The target is a cobalamin-dependent protein from Rhodobacterales: MSATDRKNTRGRVLVAKVGLDGHDRGAKVLTRMLGDQGFEVFYLGVRSTPRQIALKAFEEAVDAIAISLLSGAHVEVAHAIRAELQAAGIDHVAVSMGGLIPLGDAEALHAAGVSRCFHPGRGDDSPTAVAGIFDELVAQSRAGAESKS

The starting design is an 80-residue minibinder: SVDFSKMSKEELLDLLEEMLQEAAGELYLKQKLIERGEEATNATVFKMFENMTEEDWEEYDEEMKDVKDLIDEFIEELRQ

Folding the sequences together gives this model.
């Protein structure tokens, strides 16, 4: 079997952009930065739907998903992604979301299964700090996967 | 919450471009919903987005081509 040896990577992360905006520079920068930090990164692309995200996450056996959604229906998207992950049998996979997230949505996003939110202009978004956050997401995901077996 | 004071000019321009493209796309889908006599909310726009076929995306791209070009030109002028 040629499956990726998990001990040789910092974790497997799927990056996807949901929504109507075709501008993906931020998602590509995140993809490259996480790769440089030792993560195995899969970039699904723009216009990704929750179903496509869950199917790719299952196919690649990812530990964490990073969703870029600039604005709009953040909470609805989070619920839809969680529902599709449940349907695919990988509800343990950790989800983060970045974008213009309204101040009042943070608790609802957490309740919908988003473990971390990223906001433009935050001071602790250096490559090392972001990688550390993804270390936590990977650990959360792997702990969840083991408790289900 | 966004902290604009800690963003570089290039970061602000990227954000603005993304905001304009997303807003234009949202207005396009809201217009389609209204033409069908449906309520135009974030939830109904998202549902339409989820169900867009390849043909729907081709029409979207055709309709939005000039808008995207105008946005790109506007952002580049601000970059100067």
């Amino acid at each position: 079997m040629s499956a990726t040896d998990r001990k040789n990577t910092r974790g497997r992360v799927l990056v996807a952009k949901v929504g109507l905006d075709g501008h993906d520079r931020g998602a590509k920068v995140l993809t490259r930065m996480l790769g440089d930090q030792g993560f195995e990164v899969f970039y699904l692309g723009v216009r990704s739907t929750p179903r496509q995200i869950a199917l790719k996450a299952f196919e690649e056996a990812v530990d964490a998903i990073a969703i870029s959604l600039l604005s709009g229906a953040h909470v609805e998207v989070a619920h839809a992604i969680r529902a599709e992950l449940q349907a695919a049998g990988i509800d343990h996979v950790a989800v983060s979301m970045g974008g213009l997230i309204p101040l009042g949505d943070a608790e609802a996003l957490h309740a919908a299964g988003v473990s971390r939110c990223f906001h433009p202009g935050r001071g602790d978004d250096s490559p090392t700090a972001v990688a550390g956050i993804f270390d936590e997401l990977v650990a959360q995901s792997r702990a969840g996967a083991e408790s289900k077996s | 919450s966004v902290d604009f004071s800690k963003m570089s000019k290039e970061e602000l321009l990227d954000l603005l471009e993304e905001m304009l493209q997303e807003a234009a796309g949202e207005l396009y889908l809201k217009q389609k919903l209204i033409e069908r006599g449906e309520e135009a909310t974030n939830a109904t726009v998202f549902k339409m987005f989820e169900n867009m076929t390849e043909e729907d995306w081709e029409e979207y791209d055709e309709e939005m081509k000039d808008v995207k070009d105008l946005i790109d030109e506007f952002i580049e002028e601000l970059r100067q």

The site is made mostly of target loops: G19 to H23, R47 to T49, L70 to A73, L100 and I101, and H119 to R122. K17 and V18 sit on a strand, while helices contribute R25, P50, E76, V77 and A80. The binder meets this surface with an N-terminal loop and three helices.

All structures and binding changes here are computed, and none has been checked by experiment. Each mutant is built from the best design so far, called the reference, and compared with it.

## Mutant 1: F49→Y

F49, on binder helix 2, rests against the target's V18 to L20 and R47 to T49. The predicted effect of F49→Y is favorable for binding, and this mutant becomes the reference.

Tyrosine keeps the packing and adds hydrogen bonds to the backbone of target G19, R47 and S48. Its hydroxyl probably satisfies polar loop atoms that phenylalanine could only cover.

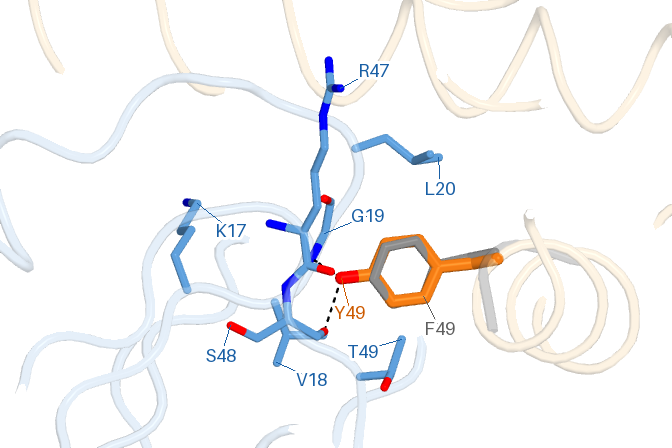
F49→Y beside target K17 to L20 and R47 to T49, with the old side chain gray, the new one orange and target residues blue. Only one of the repeated predictions is pictured each time, with dashes for its possible hydrogen bonds; the text counts only contacts that most of the models share.

## Mutant 2: M19→I

M19, on binder helix 1, contacts target L70 and L100. With M19→I, predicted affinity stays level, so the reference stands.

Isoleucine reaches the same leucines, suggesting that either hydrophobic shape will do.

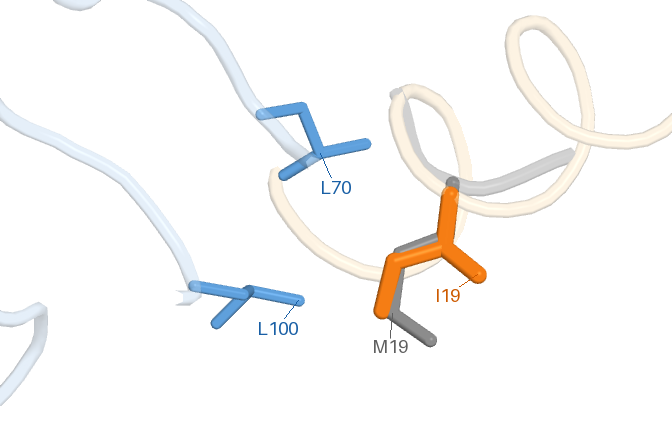
M19→I with target L70 and L100.

## Mutant 3: Q21→K

The binder's Q21, in helix 1, lies against target D21 and hydrogen-bonds to the backbone of G22. The Q21→K mutant is modelled as neither stronger nor weaker, and is not kept.

Lysine still touches D21, but loses the hydrogen bond and forms no salt bridge. That bond seems dispensable.

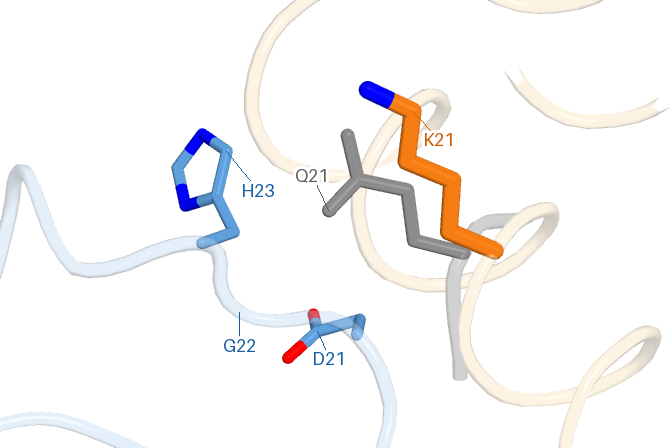
Q21→K with target D21, G22 and H23.

## Mutant 4: E22→R

E22, on binder helix 1, hydrogen-bonds to the backbone of target L20 and D21, despite the nearby negative charge of D21. The prediction for E22→R is that binding is down, and the edit is dropped.

Arginine gives up those bonds and leans on target S71. A carboxylate can accept hydrogen bonds from backbone NH groups and arginine cannot, which likely outweighs the relief of charge repulsion.

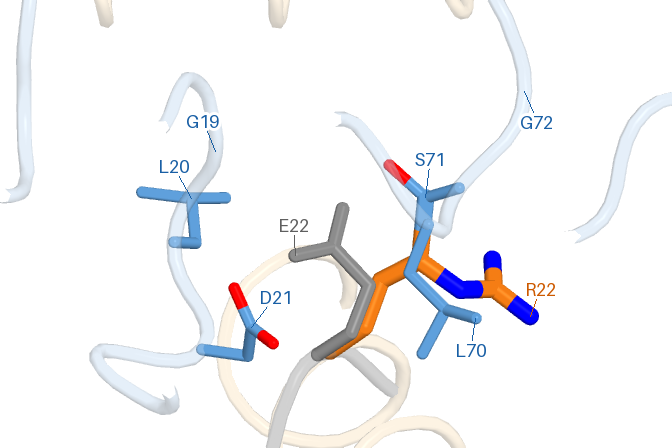
E22→R with target G19 to D21 and L70 to G72.

## Mutant 5: L29→M

The binder's L29, further along helix 1, touches target L20. L29→M is computed to be neutral for binding, leaving the reference unchanged.

Methionine also meets L20, although binder Y60 loses its packing there. A flexible hydrophobic substitute appears acceptable.

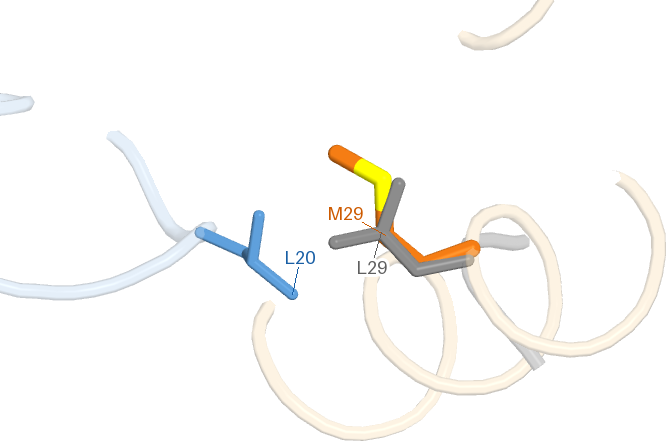
L29→M with target L20.

## Mutant 6: E10→L

E10, early in binder helix 1, has no lasting contact with the target. Predicted affinity holds level with E10→L, and the edit is left behind.

Leucine finds no partner either, so the position probably contributes little to the interface.

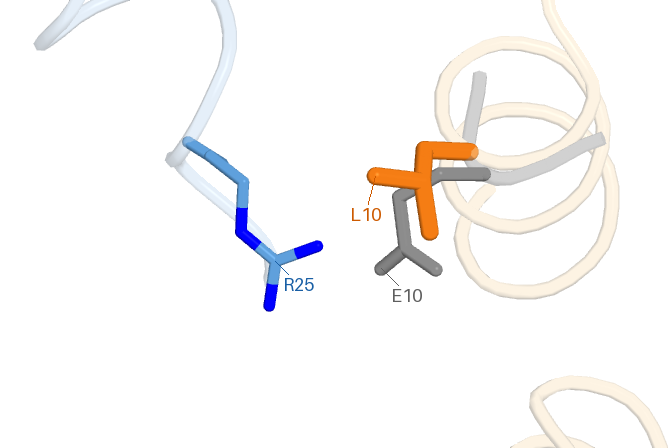
E10→L with target R25.

## Mutant 7: S1→E, L15→Q, E17→Y, F46→P

The binder's N-terminal S1 touches target L103 and makes backbone hydrogen bonds with H119 and R122. On helix 1, L15 meets target L100 and E17 grazes H23, while F46 on helix 2 covers target P50, E76, V77 and A80. This mutant is predicted to be by far the weaker binder and is discarded.

In the binder, E1 loses the hydrogen bonds, Q15 shifts to target P120, Y17 lies on H23, and P46 reaches only A73. Lost hydrophobic packing and a proline in a helix are plausible causes, but no edit can be singled out.

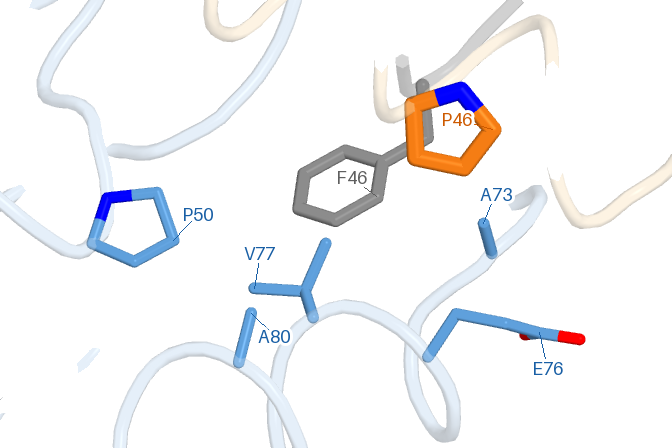
F46→P with target P50, A73, E76, V77 and A80.

## Mutant 8: Q21→Y, L29→M, Y49→F, E50→N

Binder Q21 contacts target D21 and G22, and L29 touches L20. On helix 2, Y49 bonds to the target's loop backbone and E50 rests on P50. Modelled binding is down, so the reference stays.

The binder's Y21 meets target D21 and H23, M29 keeps L20, and N50 only brushes T49 and P50. F49 lacks the hydroxyl's hydrogen bonds. Undoing mutant 1 likely explains some of the loss, while L29→M was neutral alone.

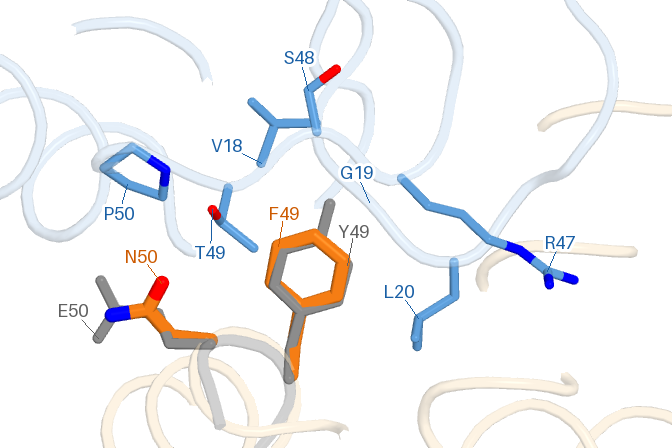
Y49→F and E50→N with target V18 to L20 and R47 to P50.

## Mutant 9: E50→L

Here the binder's E50, which sits against target P50, changes alone. The predicted effect of E50→L is unfavorable for binding, and it is not kept.

Leucine touches both T49 and P50 of the target, but neighboring binder Y49 loses its packing on S48. The extra contact may disturb a more valuable one, though the evidence is thin.

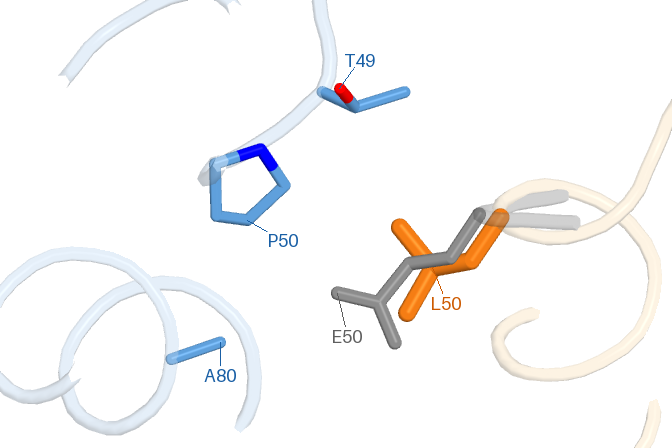
E50→L with target T49, P50 and A80.

## Mutant 10: S1→A, E18→P, L29→Y, F46→R

E18, on binder helix 1, forms a salt bridge with target K17 and contacts D21, H23 and L70. Binder S1 holds target H119 and R122, L29 touches L20, and F46 covers the patch around V77. Predicted affinity falls steeply, and the mutant is set aside.

No reliable bound structure emerges, so contacts cannot explain the result. A helical proline replacing a salt bridge, and a charge on a largely nonpolar patch, are both suspects.

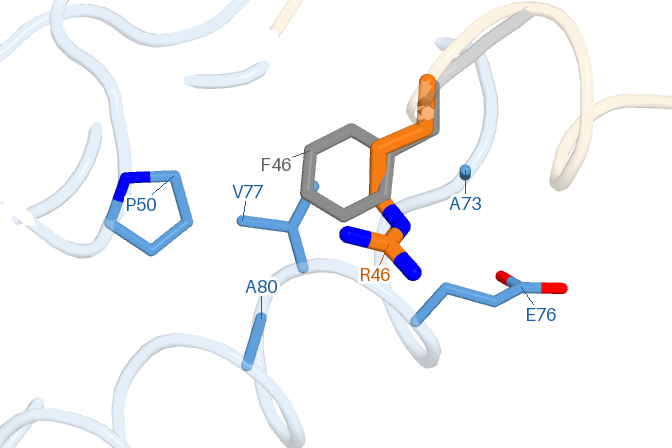
F46→R with target P50, A73, E76, V77 and A80.

## Mutant 11: S1→K, E10→Q, E26→Y, Y60→F

Binder S1 bonds to target H119 and R122, E10 has no steady partner, and E26 on helix 1 skims target L20, S71 and G72. Y60, on helix 3, touches target L20 and hydrogen-bonds to its backbone. The mutant is computed to be the weaker binder and is not adopted.

The binder's K1 and Y26 make only glancing contacts, Q10 makes none, and F60 keeps the packing without the hydrogen bond. Binder E18 also loses its salt bridge to target K17. The cost may be spread across these polar contacts.

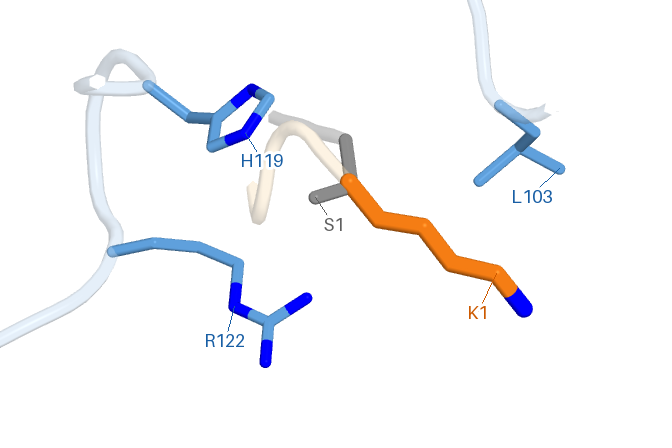
S1→K with target L103, H119 and R122.

## Mutant 12: F46→H

The ring of binder F46 spans target P50, E76, V77 and A80. The call for F46→H is that predicted binding is down, so the reference remains.

Histidine touches only A73 and V77. Its polar ring is probably a poorer match for this mostly hydrophobic surface.

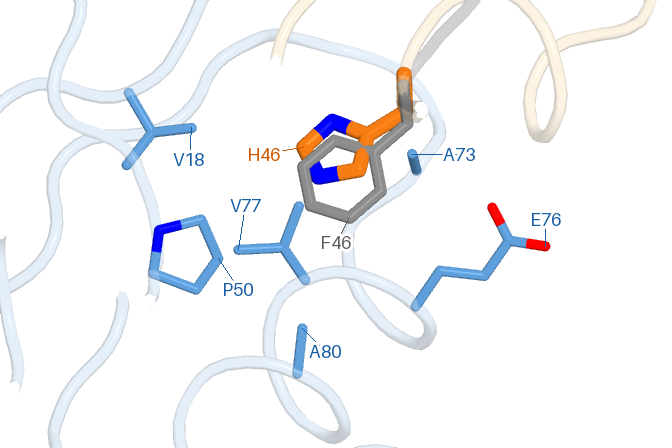
F46→H with target V18, P50, A73, E76, V77 and A80.

## Mutant 13: E18→R, Q21→H, Y49→F, Y60→D

Binder E18 pairs with target K17, while Q21, Y49 and Y60 all hydrogen-bond to the target's loop backbone. The combined effect is predicted to be strongly unfavorable for binding, and the edits are dropped.

Binder R18 gains a salt bridge with target D21 but sits near the positive K17, and binder D60 pairs with target R47. The backbone bonds from binder positions 21, 49 and 60 vanish, as do those from E22. The new salt bridges apparently cannot make up for these losses.

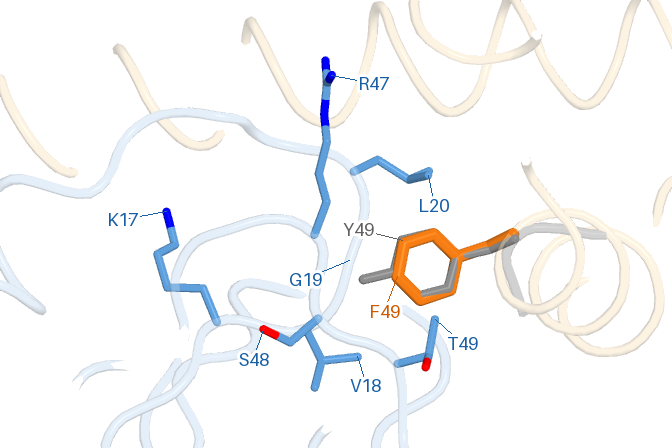
Y49→F with target K17 to L20 and R47 to T49.

## Mutant 14: E22→V, G25→W, L29→W, W57→D

All of these binder residues border target L20. E22 bonds to its backbone, G25 on helix 1 grazes it, L29 rests on it, and W57 on helix 3 touches both it and R47. Modelled affinity falls sharply, and the reference stands.

The complex is too uncertain to read contacts from. Adding bulk on helix 1 while removing the helix 3 tryptophan may wreck the space that receives L20.

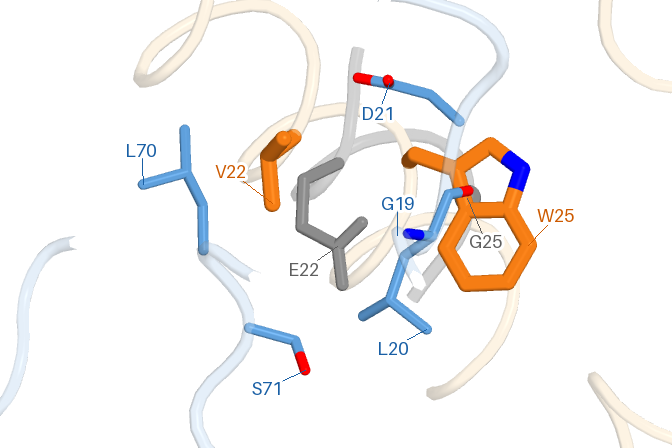
E22→V and G25→W with target G19 to D21, L70 and S71.

## Mutant 15: D3→N, D14→P, M19→G, L29→F

D3, in the binder's opening loop, brushes target P120 and G121. On helix 1, D14 hydrogen-bonds to target H23 and pairs with R25, M19 contacts L70 and L100, and L29 meets L20. This mutant is predicted to be the weaker binder and is not carried forward.

Binder N3 has no steady contact, P14 and G19 hardly reach the target, and F29 stays on L20. Proline and glycine remove interactions and may also destabilize helix 1, though their shares cannot be separated.

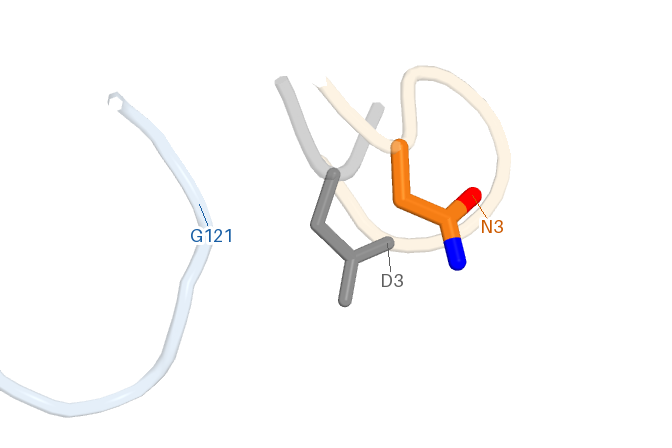
D3→N with target G121.

## Mutant 16: L15→W

L15, on binder helix 1, touches target L100. For L15→W, computed binding is flat, and the reference is unchanged.

Tryptophan spreads across target L70, G99, L100 and P120, but binder S1 loses its backbone bond to H119. The gain and loss may cancel.

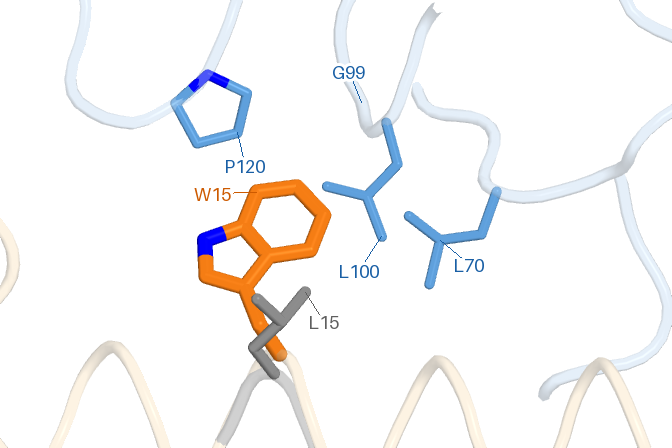
L15→W with target L70, G99, L100 and P120.

## Mutant 17: G25→Y

The binder's G25 has no side chain and only skirts target L20. G25→Y is predicted to be unfavorable for binding and is left out.

Tyrosine presses on L20, and binder Y60 loses its hydrogen bond to that residue's backbone. Glycine probably leaves room that the target loop needs.

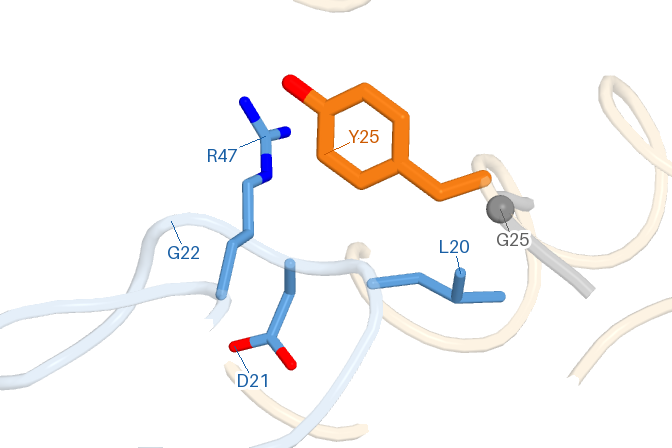
G25→Y with target L20, D21, G22 and R47.

## Mutant 18: V2→P, D3→N, E17→I, F46→L

In the binder's opening loop, V2 contacts target L100 and P120, and D3 brushes P120 and G121. Binder E17 grazes target H23, and F46 covers P50, E76, V77 and A80. Predicted affinity rises, making this the new reference.

Binder P2 keeps valine's contacts, while N3 makes a backbone hydrogen bond with target P120 and lies against G121 and R122. Binder I17 settles on target H23, and L46 on E76 and V77. Proline may stiffen the loop, and leucine keeps position 46 nonpolar. Still, no edit earns the credit alone, and D3→N also appeared in the unsuccessful mutant 15.

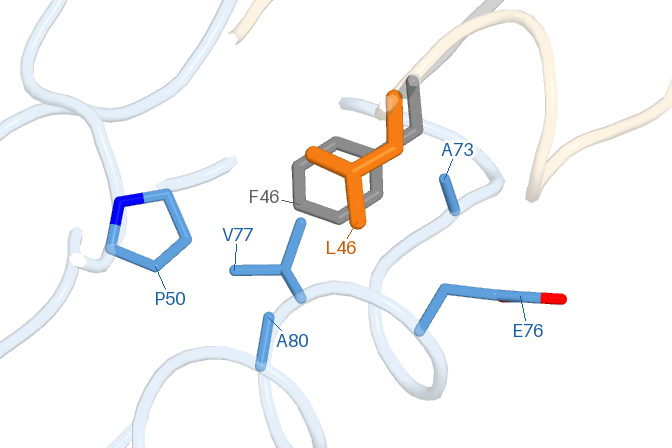
F46→L with target P50, A73, E76, V77 and A80.

## Mutant 19: N42→Q

N42, on binder helix 2, hydrogen-bonds to the backbone of target G72 and touches A73 and E76. The N42→Q mutant is modelled as the weaker binder and is not kept.

Glutamine retains only A73. The binder also loses E26's hydrogen bond to target S71 and E18's salt bridge to K17. The longer side chain likely overshoots a bond that asparagine fits.

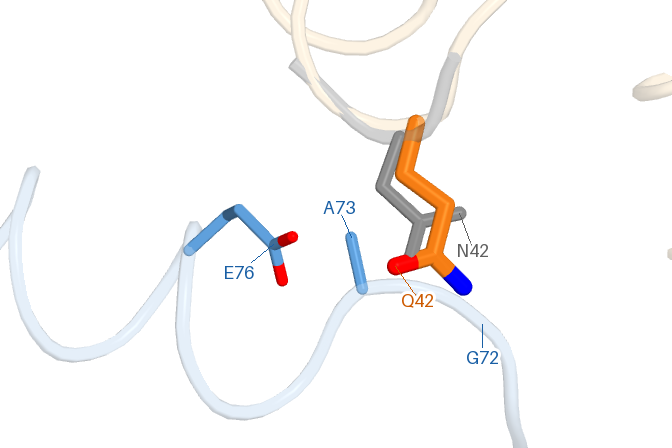
N42→Q with target G72, A73 and E76.

## What this target wants

The best design is mutant 18, which carries V2→P, D3→N, E17→I, F46→L and F49→Y and is predicted to bind better than the starting design: SPNFSKMSKEELLDLLIEMLQEAAGELYLKQKLIERGEEATNATVLKMYENMTEEDWEEYDEEMKDVKDLIDEFIEELRQ

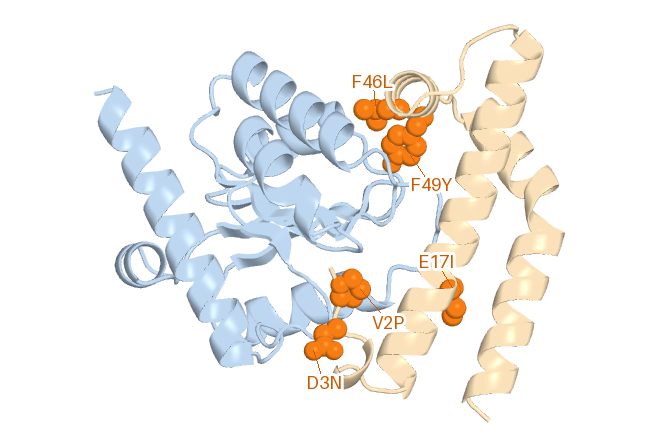
The final complex, with the target pale blue, the binder pale orange and side chains that differ from the start as orange spheres.

Above all, the predictions favor binder side chains that hydrogen-bond to the target's loop backbone. Tyrosine at 49, glutamate at 22 and asparagine at 42 each beat an alternative in a single edit. Binder Y60, the N-terminal loop's bonds to target H119 to R122, and the salt bridges from binder D14 and E18 to target R25 and K17 also look worth keeping, though they were edited only in combinations.

The modelled hydrophobic contacts are more forgiving. Binder position 15 takes leucine or tryptophan, 19 methionine or isoleucine, and 29 leucine or methionine. Position 46 appears to want a nonpolar side chain such as leucine or phenylalanine. Around target L20, the predictions favor keeping binder G25 small, with W57 left in place.

They argue against arginine at binder position 22, histidine at 46, leucine at 50 and, less directly, prolines within the helices. Extra packing alone brings no predicted gain at 15, 25 or 50, where each time the binder gives up a contact it already had.